Biochemist: The target is a putative lipoprotein from Bacillales, possibly just one domain of it: MKKIVIPTLSIILLFGCSYEDEQDELGELSSEPLEVEIFLEPDVQVDESVEVETEVTQGGKPVDDAHEVEFEIRVADTEEGIFIEAEPQGDGIYSISYSFAEDGIYEVQSHVTARGMHIMPVETVKVHP

The starting binder is an antibody Fv: VH: EVKLLESGPGLVQPSQTLSLTCTVSGFSLTDRAVSWVRQPPGKGLEWIAAITGAGSTEYNSALKSRLSINRDTSKSQVFLKMNSLQTEDTAIYFCTRMSFGEDGGYWGPGTMVTVSS VL: DIQMTQSPPSLSASLGDKVTITCQASQDIDTVLAWYQQKPGKAPRQLIRYASKLVLGTPSRFSGSGSGRDFSFSISNVASEDIASYYCLQFFILQTFGAGTKLEIK

Where does it sit?

Structural biologist: On a largely acidic surface. The heavy chain meets D65, H67, E68 and E85, while the light chain covers E72, F83, H111 and the stretch from G116 to M120. Target residues have no prefix; binder residues carry H: or L:, numbered sequentially along each chain. All structures and outcomes here are computed, and none comes from an assay. Each step is compared with the template, the best design so far.

Biochemist: What happens with the replacements H:G101W, H:E102W, L:R49F and L:L94F together?

Structural biologist: The result is expected to be a much weaker binder. Originally H:G101 skims E68 and E70, H:E102 and L:R49 touch F83, and L:L94 pairs backbones with G116. Now no reliable pose emerges. Four large aromatics may overcrowd the interface, but none can be singled out.

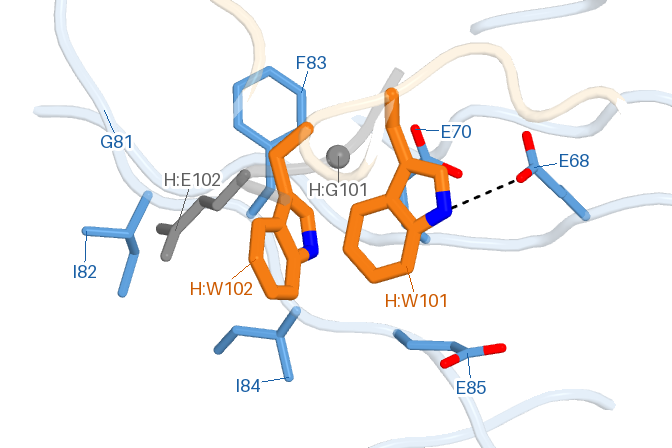
H:G101W and H:E102W near target E68, E70 and F83, with old side chains gray, new ones orange and target residues blue. Here and below, any dashes link polar atoms that lie close in one sampled model; the discussion ignores those that don't recur across predictions.

Biochemist: And L:V32A, in CDR-L1?

Structural biologist: A far weaker binder is expected. Valine rests against H118 and M120, whereas alanine only grazes M120, and heavy-chain contacts with D65 and H67 also go. Valine's two methyl groups probably fill space that alanine leaves empty.

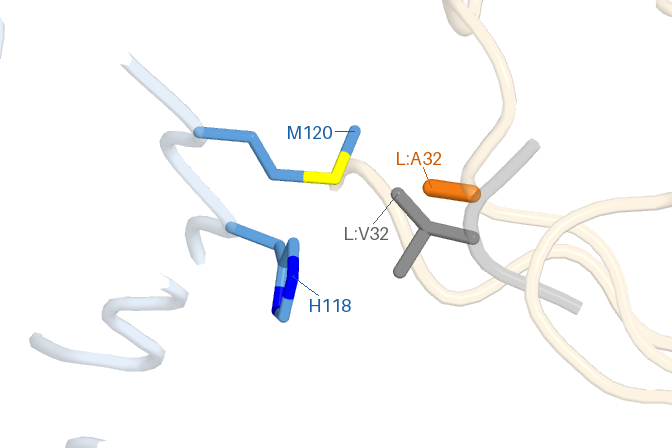
L:V32A beside target H118 and M120.

Biochemist: What about L:I93W, in CDR-L3?

Structural biologist: That is expected to be a stronger binder, and it becomes the template. Isoleucine hardly reaches G116, but tryptophan lies against both G116 and M117. The broad ring seems to outweigh the loss of a hydrogen bond from H:E58 to the G116 backbone.

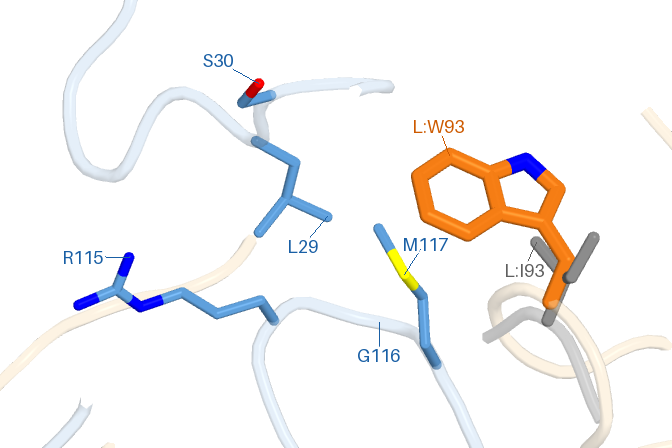
L:I93W with target R115, G116 and M117.

Biochemist: How do H:T57A, H:G101V, L:V32A and L:K53R fare as a group?

Structural biologist: They are predicted to give a much weaker binder. H:A57 loses a faint touch on L26, and L:A32 scarcely reaches H118 and M120, though H:V101 packs against E68, E70, F83 and H111. L:R53 keeps the E72 salt bridge and bonds to Q109, but gives up E79 and F83 and approaches the like-charged R74. The pose also moves, so the causes are entangled.

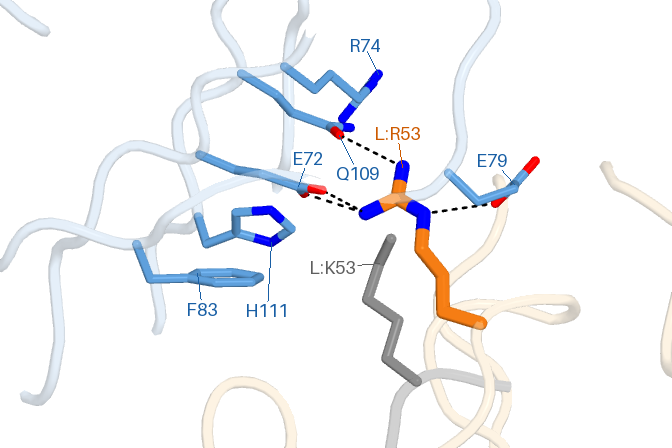
L:K53R among target E72, R74, E79, F83 and Q109.

Biochemist: Suppose H:S56G, in CDR-H2, accompanies L:V32A?

Structural biologist: Expect a far weaker binder. Glycine drops serine's hydrogen bond to D65, and alanine loosens the packing on H118 and M120, although H:E58 regains its bond to G116. L:V32A was costly alone, so glycine's share is unclear.

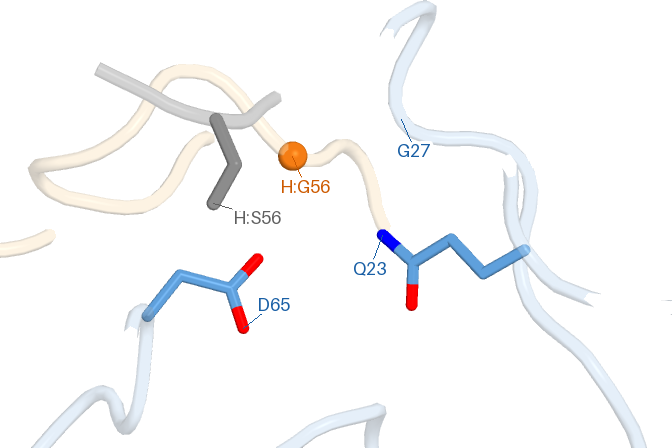
H:S56G near target Q23, G27 and D65.

Biochemist: What does H:E58L do in that same heavy-chain loop?

Structural biologist: It is expected to make a weaker binder. Glutamate packs against L29 and H67 and hydrogen-bonds to the histidine. Leucine cannot make that bond, and lies against L29, R115 and G116 in a shifted pose. On this template, the new packing apparently fails to compensate.

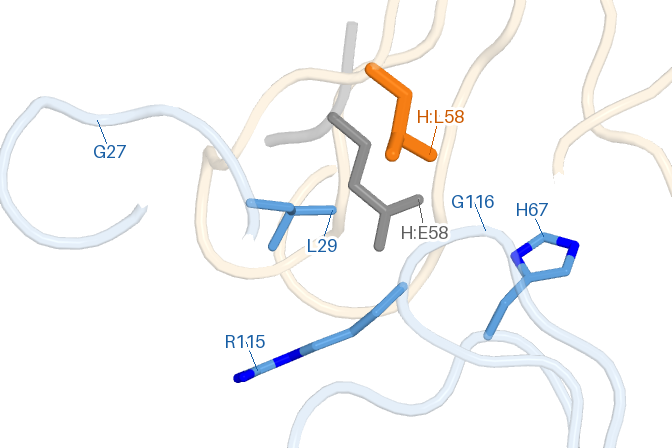
H:E58L with target L29, H67, R115 and G116.

Biochemist: And H:M98L, in CDR-H3?

Structural biologist: The prediction is a weaker binder. Neither side chain keeps a lasting hold on the target, and L:W93 even gains packing against L29, so the contacts don't explain it.

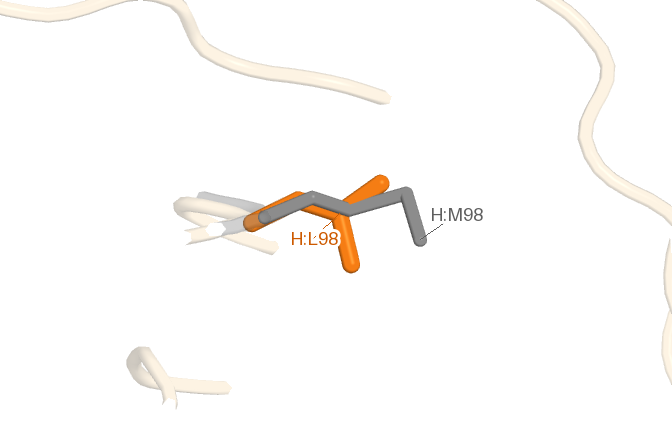
H:M98L, with no target residue close enough to draw.

Biochemist: What if H:M98L is combined with L:V32A?

Structural biologist: That pair is expected to yield a much weaker binder. H:L98 stays clear of the target, while L:A32 merely brushes H118 and M120, where valine packed. Each was unfavorable alone, and neither rescues the other.

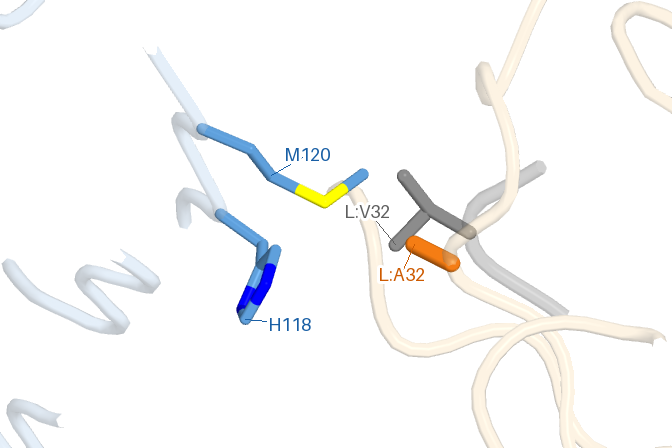
L:V32A next to target H118 and M120.

Biochemist: How about H:G101S, further along CDR-H3?

Structural biologist: A weaker binder is predicted. Serine skims E68 and E70 just as glycine does, but neighboring H:E102 loses its hydrogen bond and packing with F83. The loop may need glycine's flexibility, which would also fit the steps containing valine or tryptophan here.

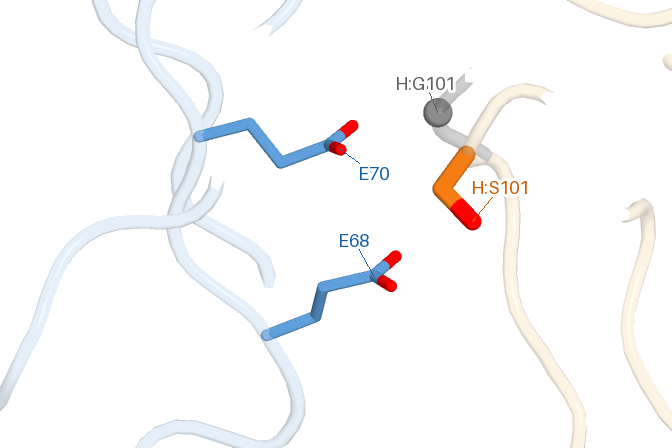
H:G101S near target E68 and E70.

Biochemist: What comes of H:S56N with H:Y59F, both in CDR-H2?

Structural biologist: Together they are expected to give a stronger binder, which takes over as template. Asparagine retains the hydrogen bond to D65, and position 59 moves from L26 to G27. H:T52 trades its packing on H67 for another hydrogen bond to D65. Two donors plausibly suit that carboxylate, though neither replacement is isolated.

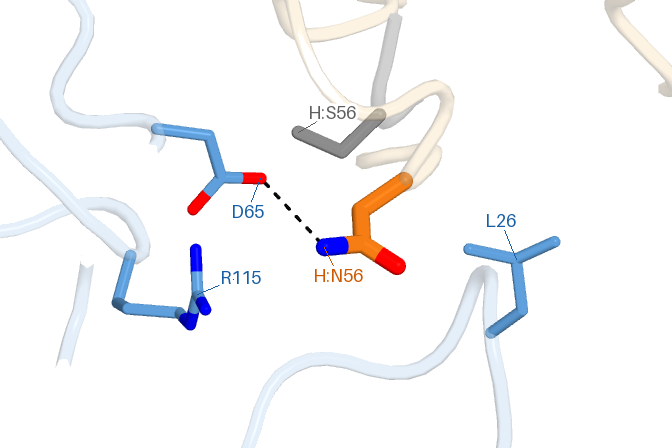
H:S56N with target L26, D65 and R115.

Biochemist: Then H:N56G plus H:M98L?

Structural biologist: This is expected to be a far weaker binder. Glycine surrenders the D65 bond, position 98 still makes no stable contact, and H:E58 stops packing against H67. The lost bond may matter here, but H:M98L was already unfavorable alone.

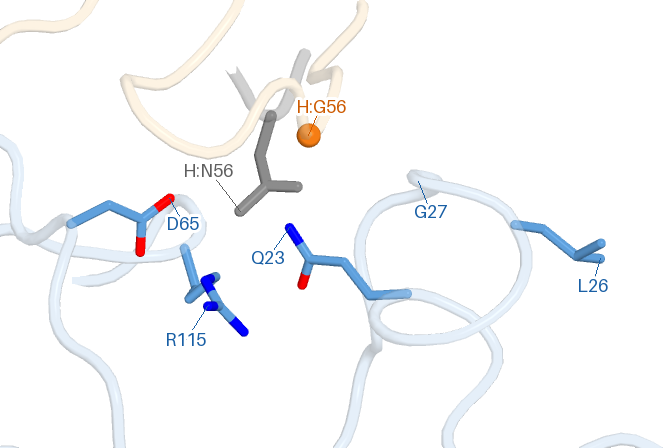
H:N56G near target L26, G27 and D65.

Biochemist: And the set H:A33S, H:N56G, H:E58L and L:F92I?

Structural biologist: It is expected to be a stronger binder, and all four enter the template. H:S33, in CDR-H1, keeps alanine's packing on H67 and adds a hydrogen bond through its backbone. L:I92 preserves the backbone pairing with H118. H:G56 leaves D65 and lightly touches L26, G27 and L29, while H:L58 gives up H67 and lies against L29 and R115. H:A54 now pairs backbones with L26, and H:R32 reaches H67.

Glycine and leucine both appeared in unfavorable designs earlier, so context evidently matters. Together they may let CDR-H2 settle against the target's loop around G27, but no single replacement can take the credit.

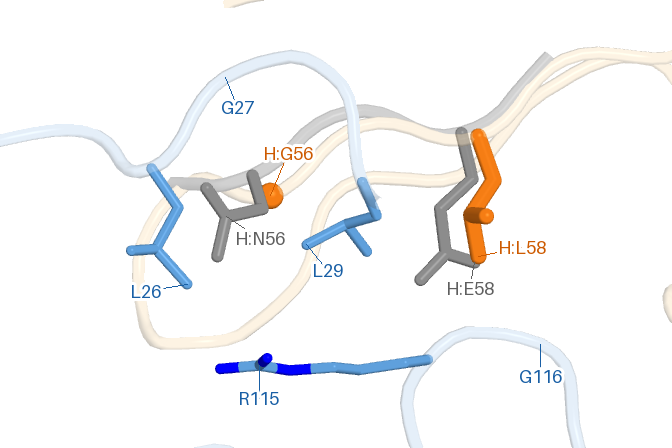
H:E58L and H:N56G with target L26, G27, L29 and R115, the old binder laid onto the new pose.

Biochemist: Where do H:T52N and H:S99G lead?

Structural biologist: To what is expected to be a weaker binder. Asparagine keeps threonine's contacts with D65, but glycine lacks the hydroxyl that bonded to E68. The backbone pairings of H:A54 with L26 and H:G55 with G27 also disappear. Either replacement could be responsible.

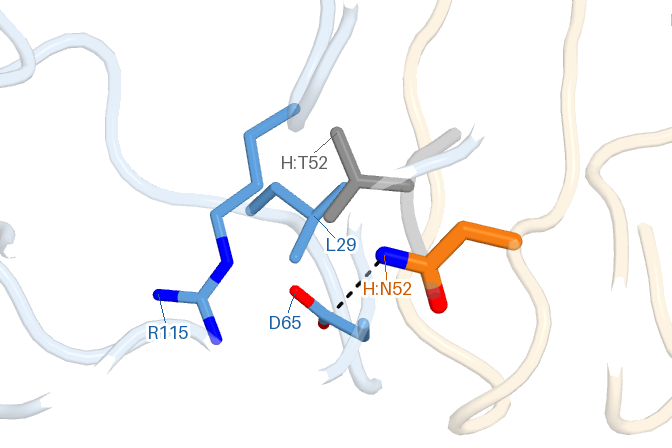
H:T52N near target L29, D65 and R115.

Biochemist: What about L:W93L, in CDR-L3?

Structural biologist: Predicted binding is about the same, and the template stays. Tryptophan covers S31, G116 and M117, while leucine only grazes the last two. Perhaps the ring matters less with the heavy chain's added contacts.

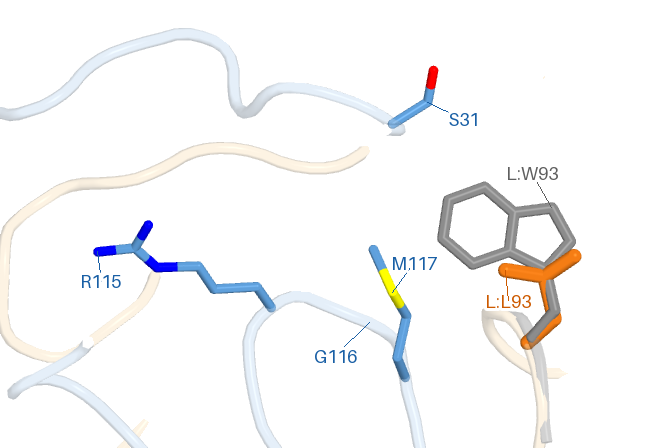
L:W93L with target S31, G116 and M117.

Biochemist: And H:R97Y with L:L94M, one in each CDR3?

Structural biologist: Neither a stronger nor a weaker binder is expected, so neither is kept. Tyrosine packs against H67, which arginine scarcely touched, and methionine maintains the backbone pairing with G116. However, H:G101 loses a backbone bond to E68, and L:W93 lifts off G116. Gains and losses may cancel.

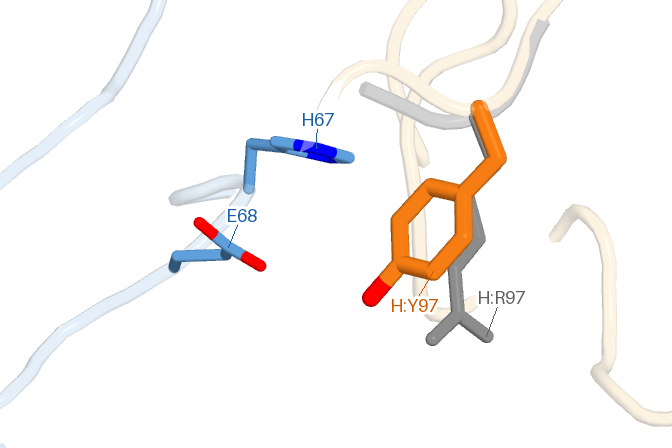
H:R97Y beside target H67 and E68.

Biochemist: How does L:F91W, in CDR-L3, turn out?

Structural biologist: It is expected to bind about equally well, leaving the template unchanged. Both rings pack against H118, and tryptophan adds a hydrogen bond to it without evident benefit. Aromatic packing seems sufficient.

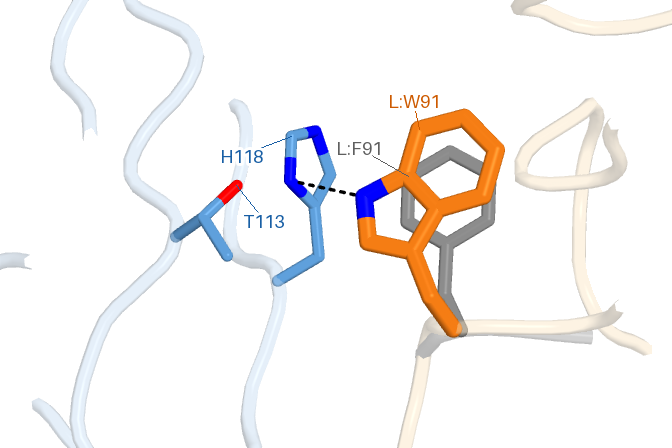
L:F91W with target T113 and H118.

Biochemist: Which design comes out best overall?

Structural biologist: The one carrying H:A33S, H:S56G, H:E58L, H:Y59F, L:F92I and L:I93W. It is expected to be a much stronger binder than the start, with a confidently modelled interface: VH: EVKLLESGPGLVQPSQTLSLTCTVSGFSLTDRSVSWVRQPPGKGLEWIAAITGAGGTLFNSALKSRLSINRDTSKSQVFLKMNSLQTEDTAIYFCTRMSFGEDGGYWGPGTMVTVSS VL: DIQMTQSPPSLSASLGDKVTITCQASQDIDTVLAWYQQKPGKAPRQLIRYASKLVLGTPSRFSGSGSGRDFSFSISNVASEDIASYYCLQFIWLQTFGAGTKLEIK

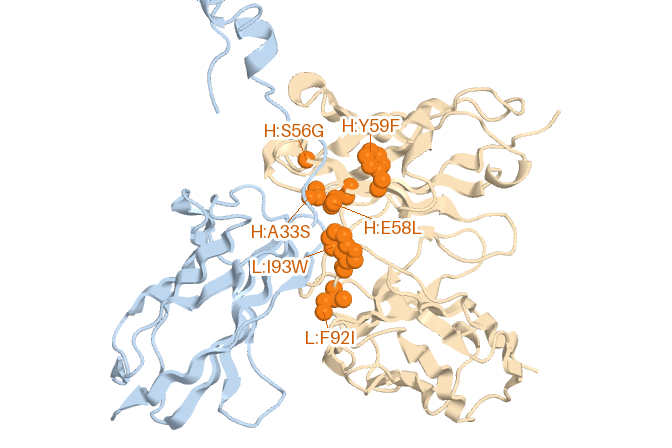
The final complex, with the target pale blue, the binder pale orange and side chains that differ from the start as orange spheres.

Biochemist: So what does this target want from a binder?

Structural biologist: The predictions favor nonpolar and aromatic cover around H118, M120 and F83, supplied by L:V32, L:Y50 and a ring at L:91. At L:93, tryptophan improves on isoleucine, though leucine later does as well. L:92 and L:94 bond through their backbones and appear to tolerate other hydrophobic side chains.

The acidic residues take hydrogen-bond donors and positive charges: H:T52 at D65, H:S99 and the CDR-H3 backbone at E68, and H:R32, L:R49 and L:K53 at E85, E70 and E72. CDR-H2 pairs backbones with the loop from L26 to L29, flanked by salt bridges from H:R71 to E25 and H:K64 to E28. Glycine at H:56 and leucine at H:58 are favored only in the combination that includes H:S33 and L:I92.

The predictions argue against shrinking L:V32, swapping H:M98 for leucine, adding a side chain at H:G101, or introducing several bulky aromatics at once.